Target, an F-box associated domain-containing protein from Caenorhabditis nigoni: MYIRIEIQLEQMKTILESWVAGRNREMEIGFFRIDKLTDQDHKALFSGIKTQDTQLTGVEITSFLVSTIDLHKMRFPSSTITVDIVRKSDGMRATVIEGDKRNMFVMVWSESNLRMIGQEID

Starting binder, a nanobody numbered sequentially along its chain: QVQLVESGGGLVQAGGSLRLSCAASGFTASKHFTWWYRQAPGKEREWVAAISGREGRTWYADSVKGRFTISRDNAKNTVYLQMNSLKPEDTAVYYCNVIIIRRYGYYDKYWGQGTQVTVSA

Co-folded model of the target and the binder:
């Protein structure tokens, strides 16, 4: 459910592709330490994955994440980069959040994850 | 019909206090995060404070920590921003914002119209 690991770019790509294809359905929130991505790395990471611009601000997304991760590491960086992805099997959405210090987060907008953070679905 | 209406703004001298209200209708405020933002003329909108849904946890921007308090009255379906020790740099239009998450992670974002706060030196 909550995943915290250090990984390489290719492993991150595999995780995203697997989730989009309907595998790794148990992942709700992922925290990945990964080398800072170049623009080319970012394009390669999402190659073959349909993405959408997120309409949530970094502060809003971070507010949700703070409920699930160590508060002592909370940040509100103006440079937060976010992308939405959609799982092909059922249309479930997730937000991928690229931090500025070798951090990447994945937050799945499932009902169970939202209940864990005290947010309800209407 | 989801709606947010801010009120309580006005003119106040530095060192003074104001309480802003964000009256919610069409949804239950205690089930969702609510944020306060502010925007001064010629500046980008900036986050001020947040309150979580069920548990009512609160967070603040460094610039207002210790001076502002966000709270919620569930019976009135209203979120408040108590602003103490006001400074001229707090002058802005204040907005409340809610994000309502739908099935499969679709979400809708709602803003109020804003309320003007002016702090004179």
């Amino acid at each position: 459910m909550y995943i915290r690991i250090e990984i390489q770019l290719e492993q991150m790509k595999t995780i995203l592709e697997s989730w989009v294809a309907g595998r790794n359905r148990e992942m709700e929130i992922g925290f990945f330490r990964i080398d800072k991505l170049t623009d080319q790395d970012h394009k390669a990471l999402f190659s073959g994955i349909k993405t959408q611009d997120t309409q949530l601000t970094g502060v809003e997304i971070t507010s949700f994440l703070v409920s699930t991760i160590d508060l002592h590491k909370m940040r509100f960086p103006s440079s937060t980069i976010t992308v939405d992805i959609v799982r092909k099997s059922d249309g479930m959405r997730a937000t991928v959040i690229e931090g500025d210090k070798r951090n990447m987060f994945v937050m799945v907008w499932s009902e169970s994850n939202l209940r864990m953070i005290g947010q309800e679905i209407d | 019909q989801v709606q947010l209406v801010e009120s309580g703004g006005g003119l106040v001298q530095a060192g003074g206090s104001l309480r802003l209200s964000c009256a919610a209708s069409g949804f239950t405020a205690s089930k969702h995060f609510t944020w306060w933002y502010r925007q001064a003329p010629g500046k980008e909108r900036e986050w001020v404070a947040a309150i979580s849904g069920r548990e009512g946890r609160t967070w603040y921007a460094d610039s207002v920590k210790g001076r502002f308090t966000i709270s919620r009255d569930n019976a009135k379906n209203t979120v408040y921003l108590q602003m103490n020790s006001l400074k001229p740099e707090d002058t802005a239009v204040y907005y409340c914002n809610v994000i309502i998450i739908r099935r499969y992670g679709y979400y809708d974002k709602y803003w109020g119209q804003g309320t003007q706060v002016t702090v004179s030196a």

All structures and binding changes here are computed predictions, with nothing measured in the lab.

## Variant 1: CDR1

Predicted binding after H32→R is about unchanged. The histidine hydrogen-bonds to target Q119 and D122, whereas the arginine bonds to the backbone of target E120 and forms a salt bridge with D122. One set of polar contacts seems to replace another of similar worth. The starting design remains the running best.

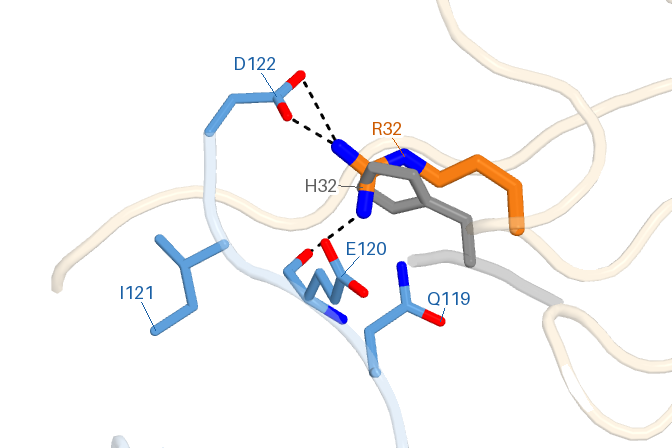
H32→R beside target Q119, E120 and D122, with the old side chain gray, the new one orange and target residues blue. Throughout, dashed lines are the polar contacts of just the one model drawn; the description keeps to bonds found in a majority of the models.

## Variant 2: CDR3

I100→V + Y107→R makes predicted binding stronger. The shorter V100 largely withdraws from target D122. Y107 lay against target Q55 and L56; R107 keeps L56, reaches target W109, hydrogen-bonds to the T54 backbone and forms a salt bridge with D84. That charge pair is a plausible source of the gain, though neither mutation is tested alone. Both enter the running best.

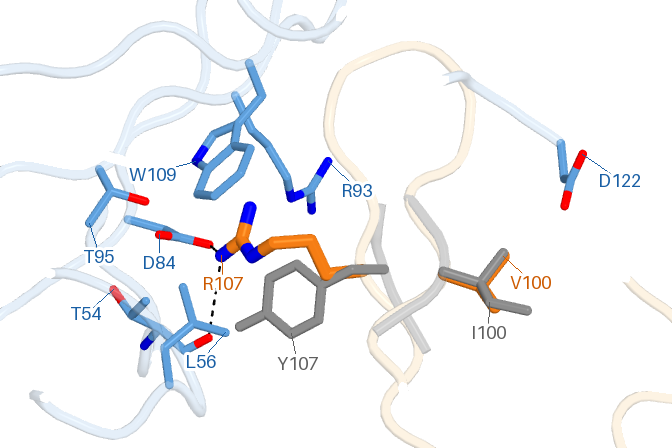
I100→V + Y107→R with target T54, L56, D84, W109 and D122.

## Variant 3: CDR3

The I101→M variant is expected to bind about as well as the running best. Methionine meets the same target residues as isoleucine: F64, W109, L114 and Q119. This mostly hydrophobic patch appears to accept either side chain. I101 stays.

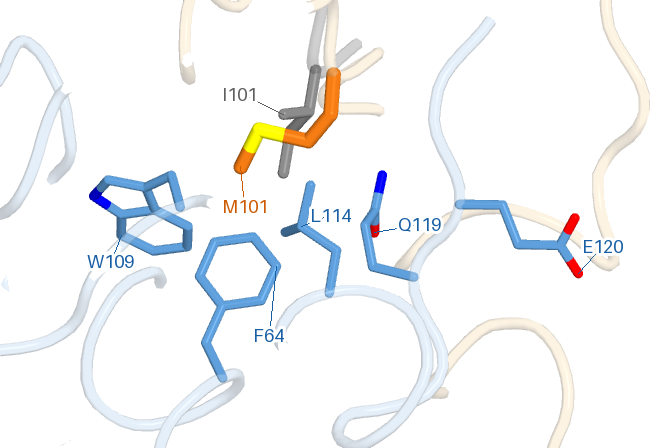
I101→M with target F64, W109, L114 and Q119.

## Variant 4: CDR2 and CDR3

After R54→N + Y106→A, the predicted affinity is about the same. N54 rests against target G118 in place of a backbone hydrogen bond to it. A106 gives up the tyrosine's packing and hydrogen bond with target R93, suggesting that these contribute little. Neither mutation is kept.

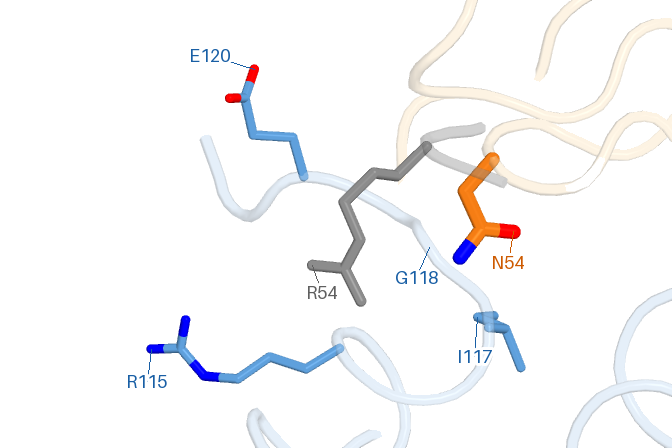
R54→N near target R115, I117, G118 and E120.

## Variant 5: CDR3

Consider I101→V + R107→K, which leaves modelled binding much as it was. V101 still touches target W109 and L114 but loses F64, Q119 and a backbone bond to D122. K107 drops the hydrogen bond to target T54 while preserving the D84 salt bridge and the packing on L56 and W109. Either long, positive side chain seems to serve here. The running best stands.

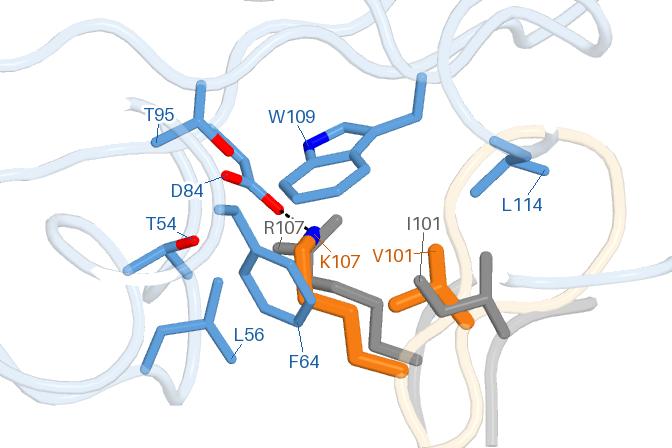
I101→V + R107→K with target T54, L56, F64, D84, W109 and L114.

## Variant 6: CDR3

Binding-wise, the Y106→G variant is predicted to be about unchanged. Removing the side chain leaves almost no contact with target R93, so the tyrosine looks dispensable even when mutated alone. The glycine is not carried forward.

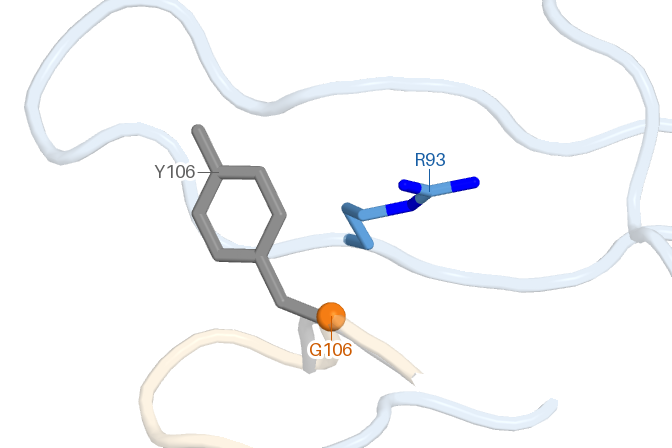
Y106→G beside target R93.

## Variant 7: CDR3

Predicted binding after R103→G + R107→N is sharply reduced. R103 only grazed target E111 and I121, but R107 engaged T54, L56, W109 and D84, and the short, neutral N107 holds none of them. Binder Y104 also loses its backbone hydrogen bond to target R93. Losing R107 is the likelier cause, although the glycine may also loosen the loop. Both arginines stay.

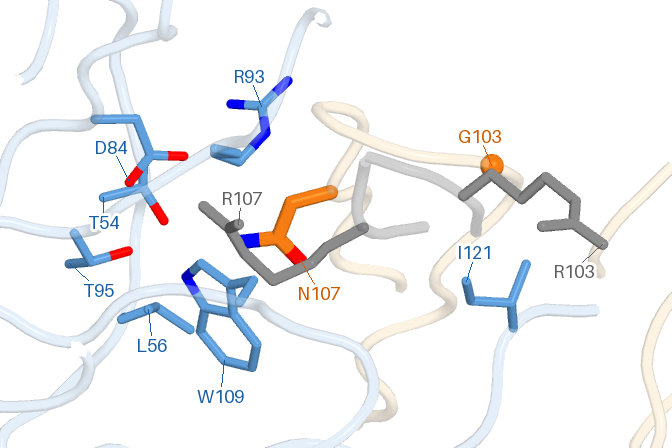
R103→G + R107→N with target T54, L56, D84, R93, W109 and I121.

## Variant 8: CDR2

R54→L makes no real difference to predicted binding. Leucine keeps the backbone hydrogen bond to target G118 and adds some packing there. The arginine's charge appears unnecessary, but with nothing gained R54 remains.

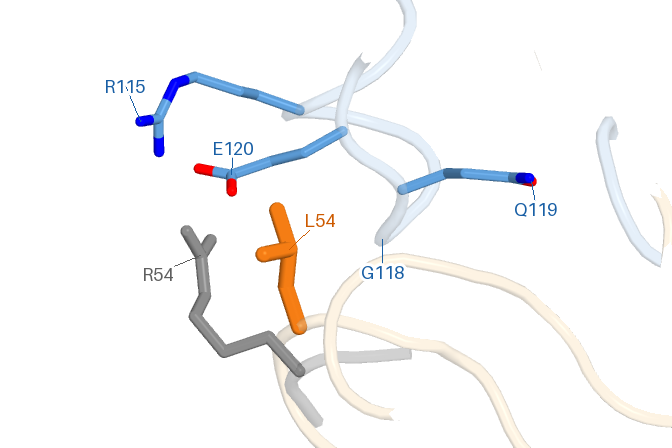
R54→L near target R115, G118, Q119 and E120.

## Variant 9: CDR1 and CDR3

The H32→R + Y106→S variant is expected to bind better. R32 exchanges the histidine's hydrogen bonds and packing with target Q119 and D122 for a salt bridge to D122, while S106 all but leaves target R93. Neither H32→R on the starting design nor the earlier truncations at 106 helped, so the gain may depend on the combination; the contacts do not settle it. This becomes the running best.

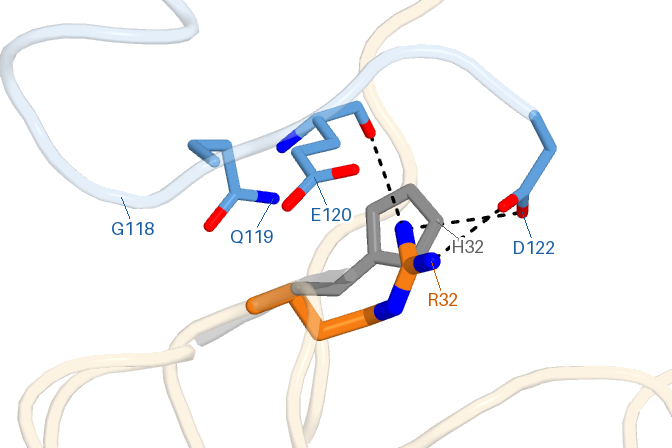
H32→R with target G118, Q119, E120 and D122.

## Variant 10: CDR3

After Y104→V, the predicted affinity is lower. The tyrosine lies against target M92 and pairs its backbone with that of R93, both in a strand. Valine makes no lasting contact, and binder Y37 loses its hydrogen bond to target E60. The aromatic ring may be what holds this part of the loop against the strand. Y104 stays.

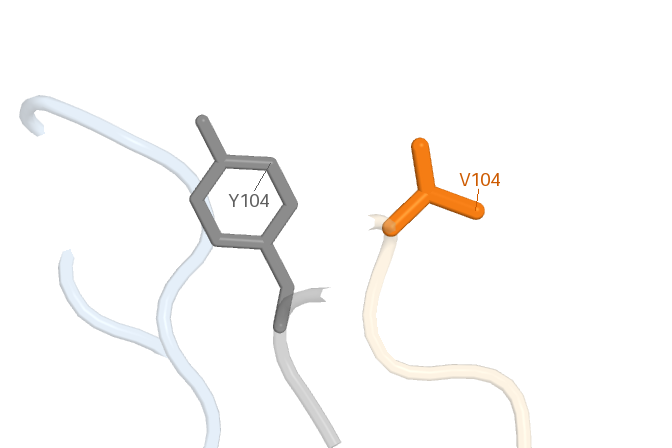
Y104→V, with the old binder laid onto the new pose and no target residue close enough to draw.

## Variant 11: CDR1 and CDR3

Consider K31→S + R107→V, which worsens modelled binding. S31 loses the lysine's packing on target E120 but keeps the backbone bond and adds hydrogen bonds to Q119 and D122. V107 sits against target Q55 and L56, without the T54 bond or the D84 salt bridge. The backbone pairing of binder Y104 with target R93 also goes. This fits a need for positive charge at 107, though S31 may share the blame. Neither is kept.

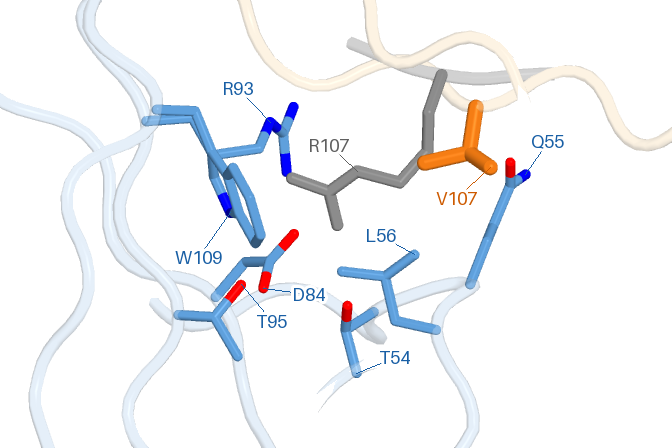
R107→V with target T54, Q55, L56, D84 and R93.

## Variant 12: CDR3

Binding-wise, the N97→R + V100→P variant is predicted to be severely impaired. N97 scarcely reached target E60, whereas R97 packs against it and forms a salt bridge. P100 loses the valine's contact with target D122, and binder Y104 again parts from the target R93 backbone. Proline may distort the loop, or arginine may crowd its base; the pair cannot tell these apart. The running best stands.

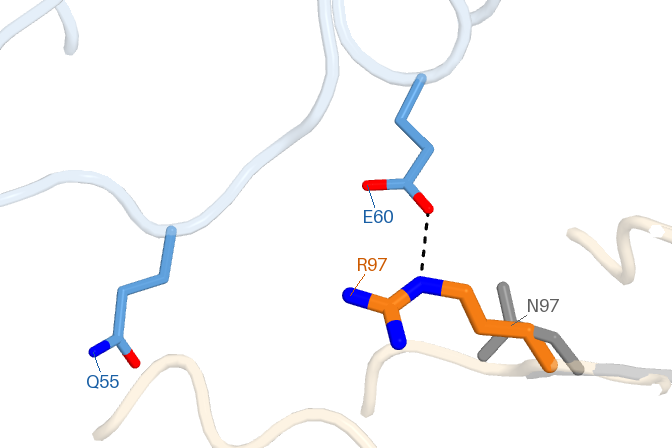
N97→R beside target Q55 and E60.

## Variant 13: CDR3

Predicted binding after S106→G is about unchanged. Both residues only brush target R93, which suggests that the serine hydroxyl is not behind the gain in variant 9. S106 remains.

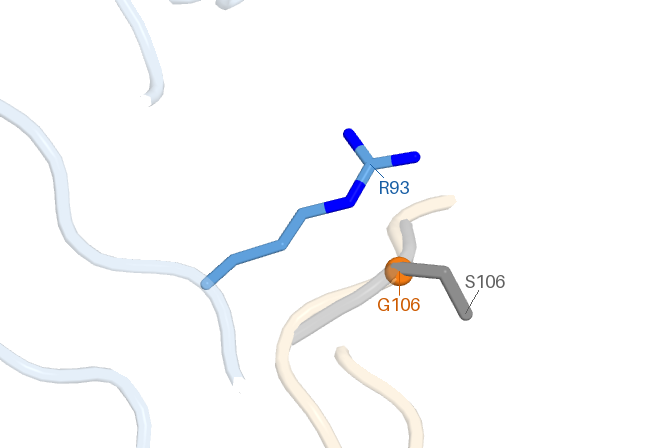
S106→G beside target R93.

## Variant 14: CDR1

F27→K makes predicted binding weaker. The phenylalanine hardly touches target D122, and the lysine makes no stable contact. The losses fall on its neighbors: binder K31 lets go of target E120, and binder R32 loses its salt bridge to D122. F27 probably supports the shape of CDR1, and it stays.

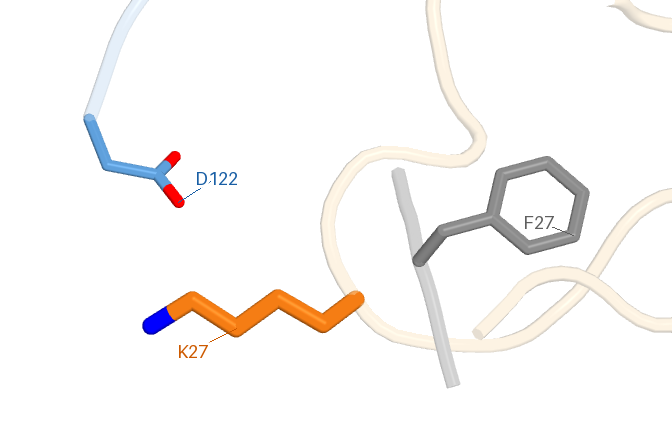
F27→K near target D122.

## Variant 15: CDR3

The I101→L + K109→R variant is expected to bind worse. L101 meets target W109, L114 and Q119 as isoleucine does. Binder R109, like the lysine, bonds to the target Q55 backbone and forms a salt bridge with E60. These matching contacts do not explain the drop or assign it to either mutation. Neither is carried forward.

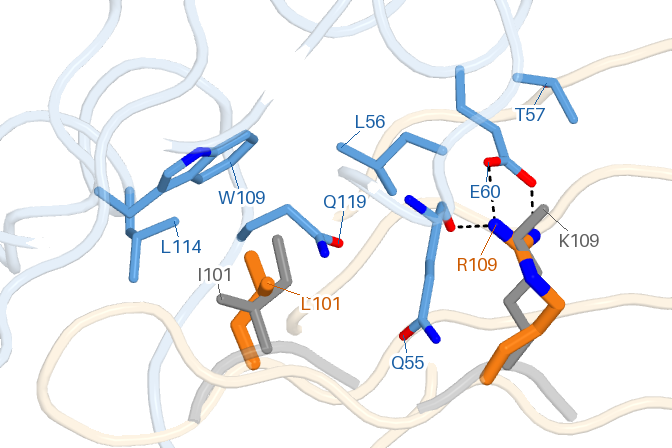
I101→L + K109→R with target Q55, E60, W109, L114 and Q119.

## Variant 16: CDR3

After I101→F, the predicted affinity is higher. Phenylalanine keeps target W109, L114 and Q119 and reaches F64, which isoleucine no longer touches in the running best. Binder K31 also gains a salt bridge to target D122. Touching F64 is probably not the whole reason, since methionine did so without benefit and valine lost it without evident cost. A broad, rigid ring may simply fill this aromatic patch better. F101 enters the running best.

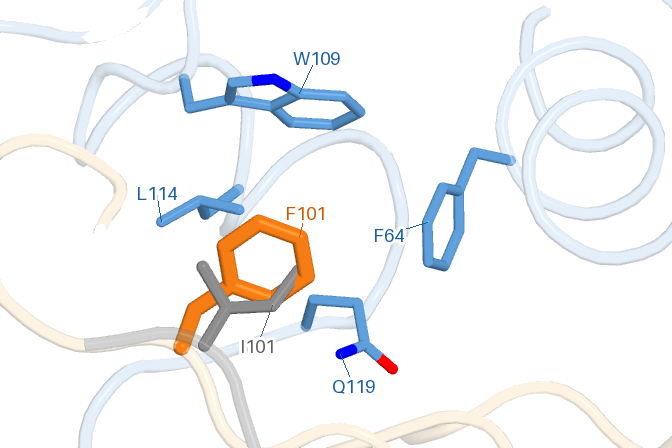
I101→F with target F64, W109, L114 and Q119.

## Variant 17: CDR2

Consider R54→K, which leaves modelled binding about where it was. The arginine now only skims target E120, and the lysine has no persistent contact. As with asparagine and leucine, the side chain here seems to matter little. R54 is retained.

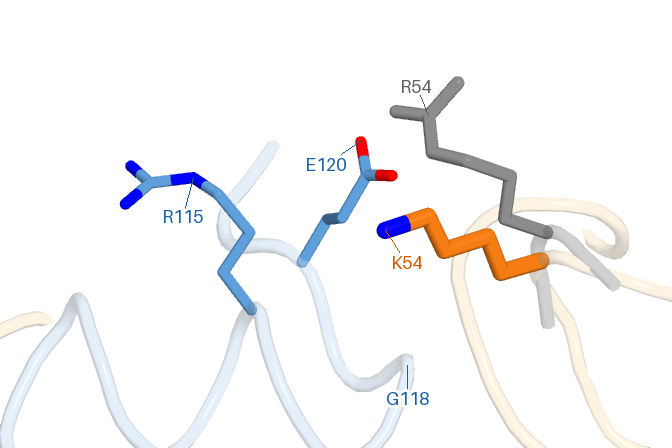
R54→K near target R115, G118 and E120.

## What the predictions favor

The best design overall is variant 16, which carries H32→R + I100→V + I101→F + Y106→S + Y107→R. It is predicted to bind far better than the start, with a confidently modelled interface.

Final sequence: QVQLVESGGGLVQAGGSLRLSCAASGFTASKRFTWWYRQAPGKEREWVAAISGREGRTWYADSVKGRFTISRDNAKNTVYLQMNSLKPEDTAVYYCNVIVFRRYGSRDKYWGQGTQVTVSA

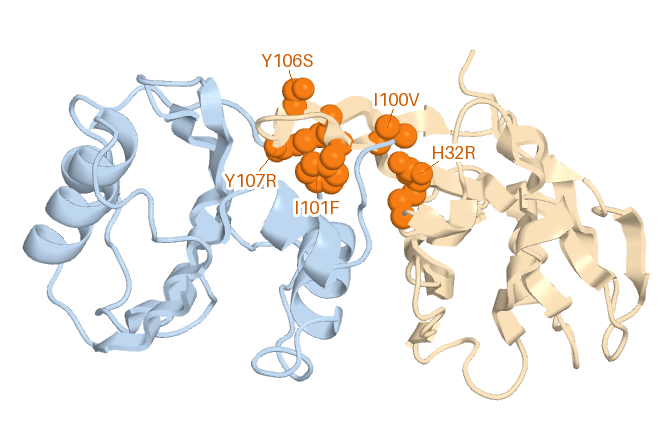
The final complex, with the target pale blue, the binder pale orange and side chains that differ from the start as orange spheres.

The predictions favor a hydrophobic center flanked by positive charges. Binder F33, W35, W47 and W59 cover the target's helical face from V59 to S67, with I99 against E60, though none of these was varied. At binder 101, phenylalanine does best of the residues tried, filling the patch of target F64, W109 and L114. Binder 104 favors tyrosine over valine, with its backbone paired to target R93.

Around this center, binder 107 favors arginine or lysine facing target D84. Binder K31 and R32 meet the target's acidic end at E120 and D122, binder R103 pairs with target E111, and binder K109 with target E60. Binder 54 tolerates varied side chains, and 106 can be small.

The predictions argue against short, neutral residues at binder 107 and against replacing Y104 with valine or F27 with lysine. They also disfavor N97→R + V100→P and I101→L + K109→R, each tested only as a pair. An added salt bridge does not ensure a predicted gain, and a residue that hardly contacts the target may still hold a binding loop in place.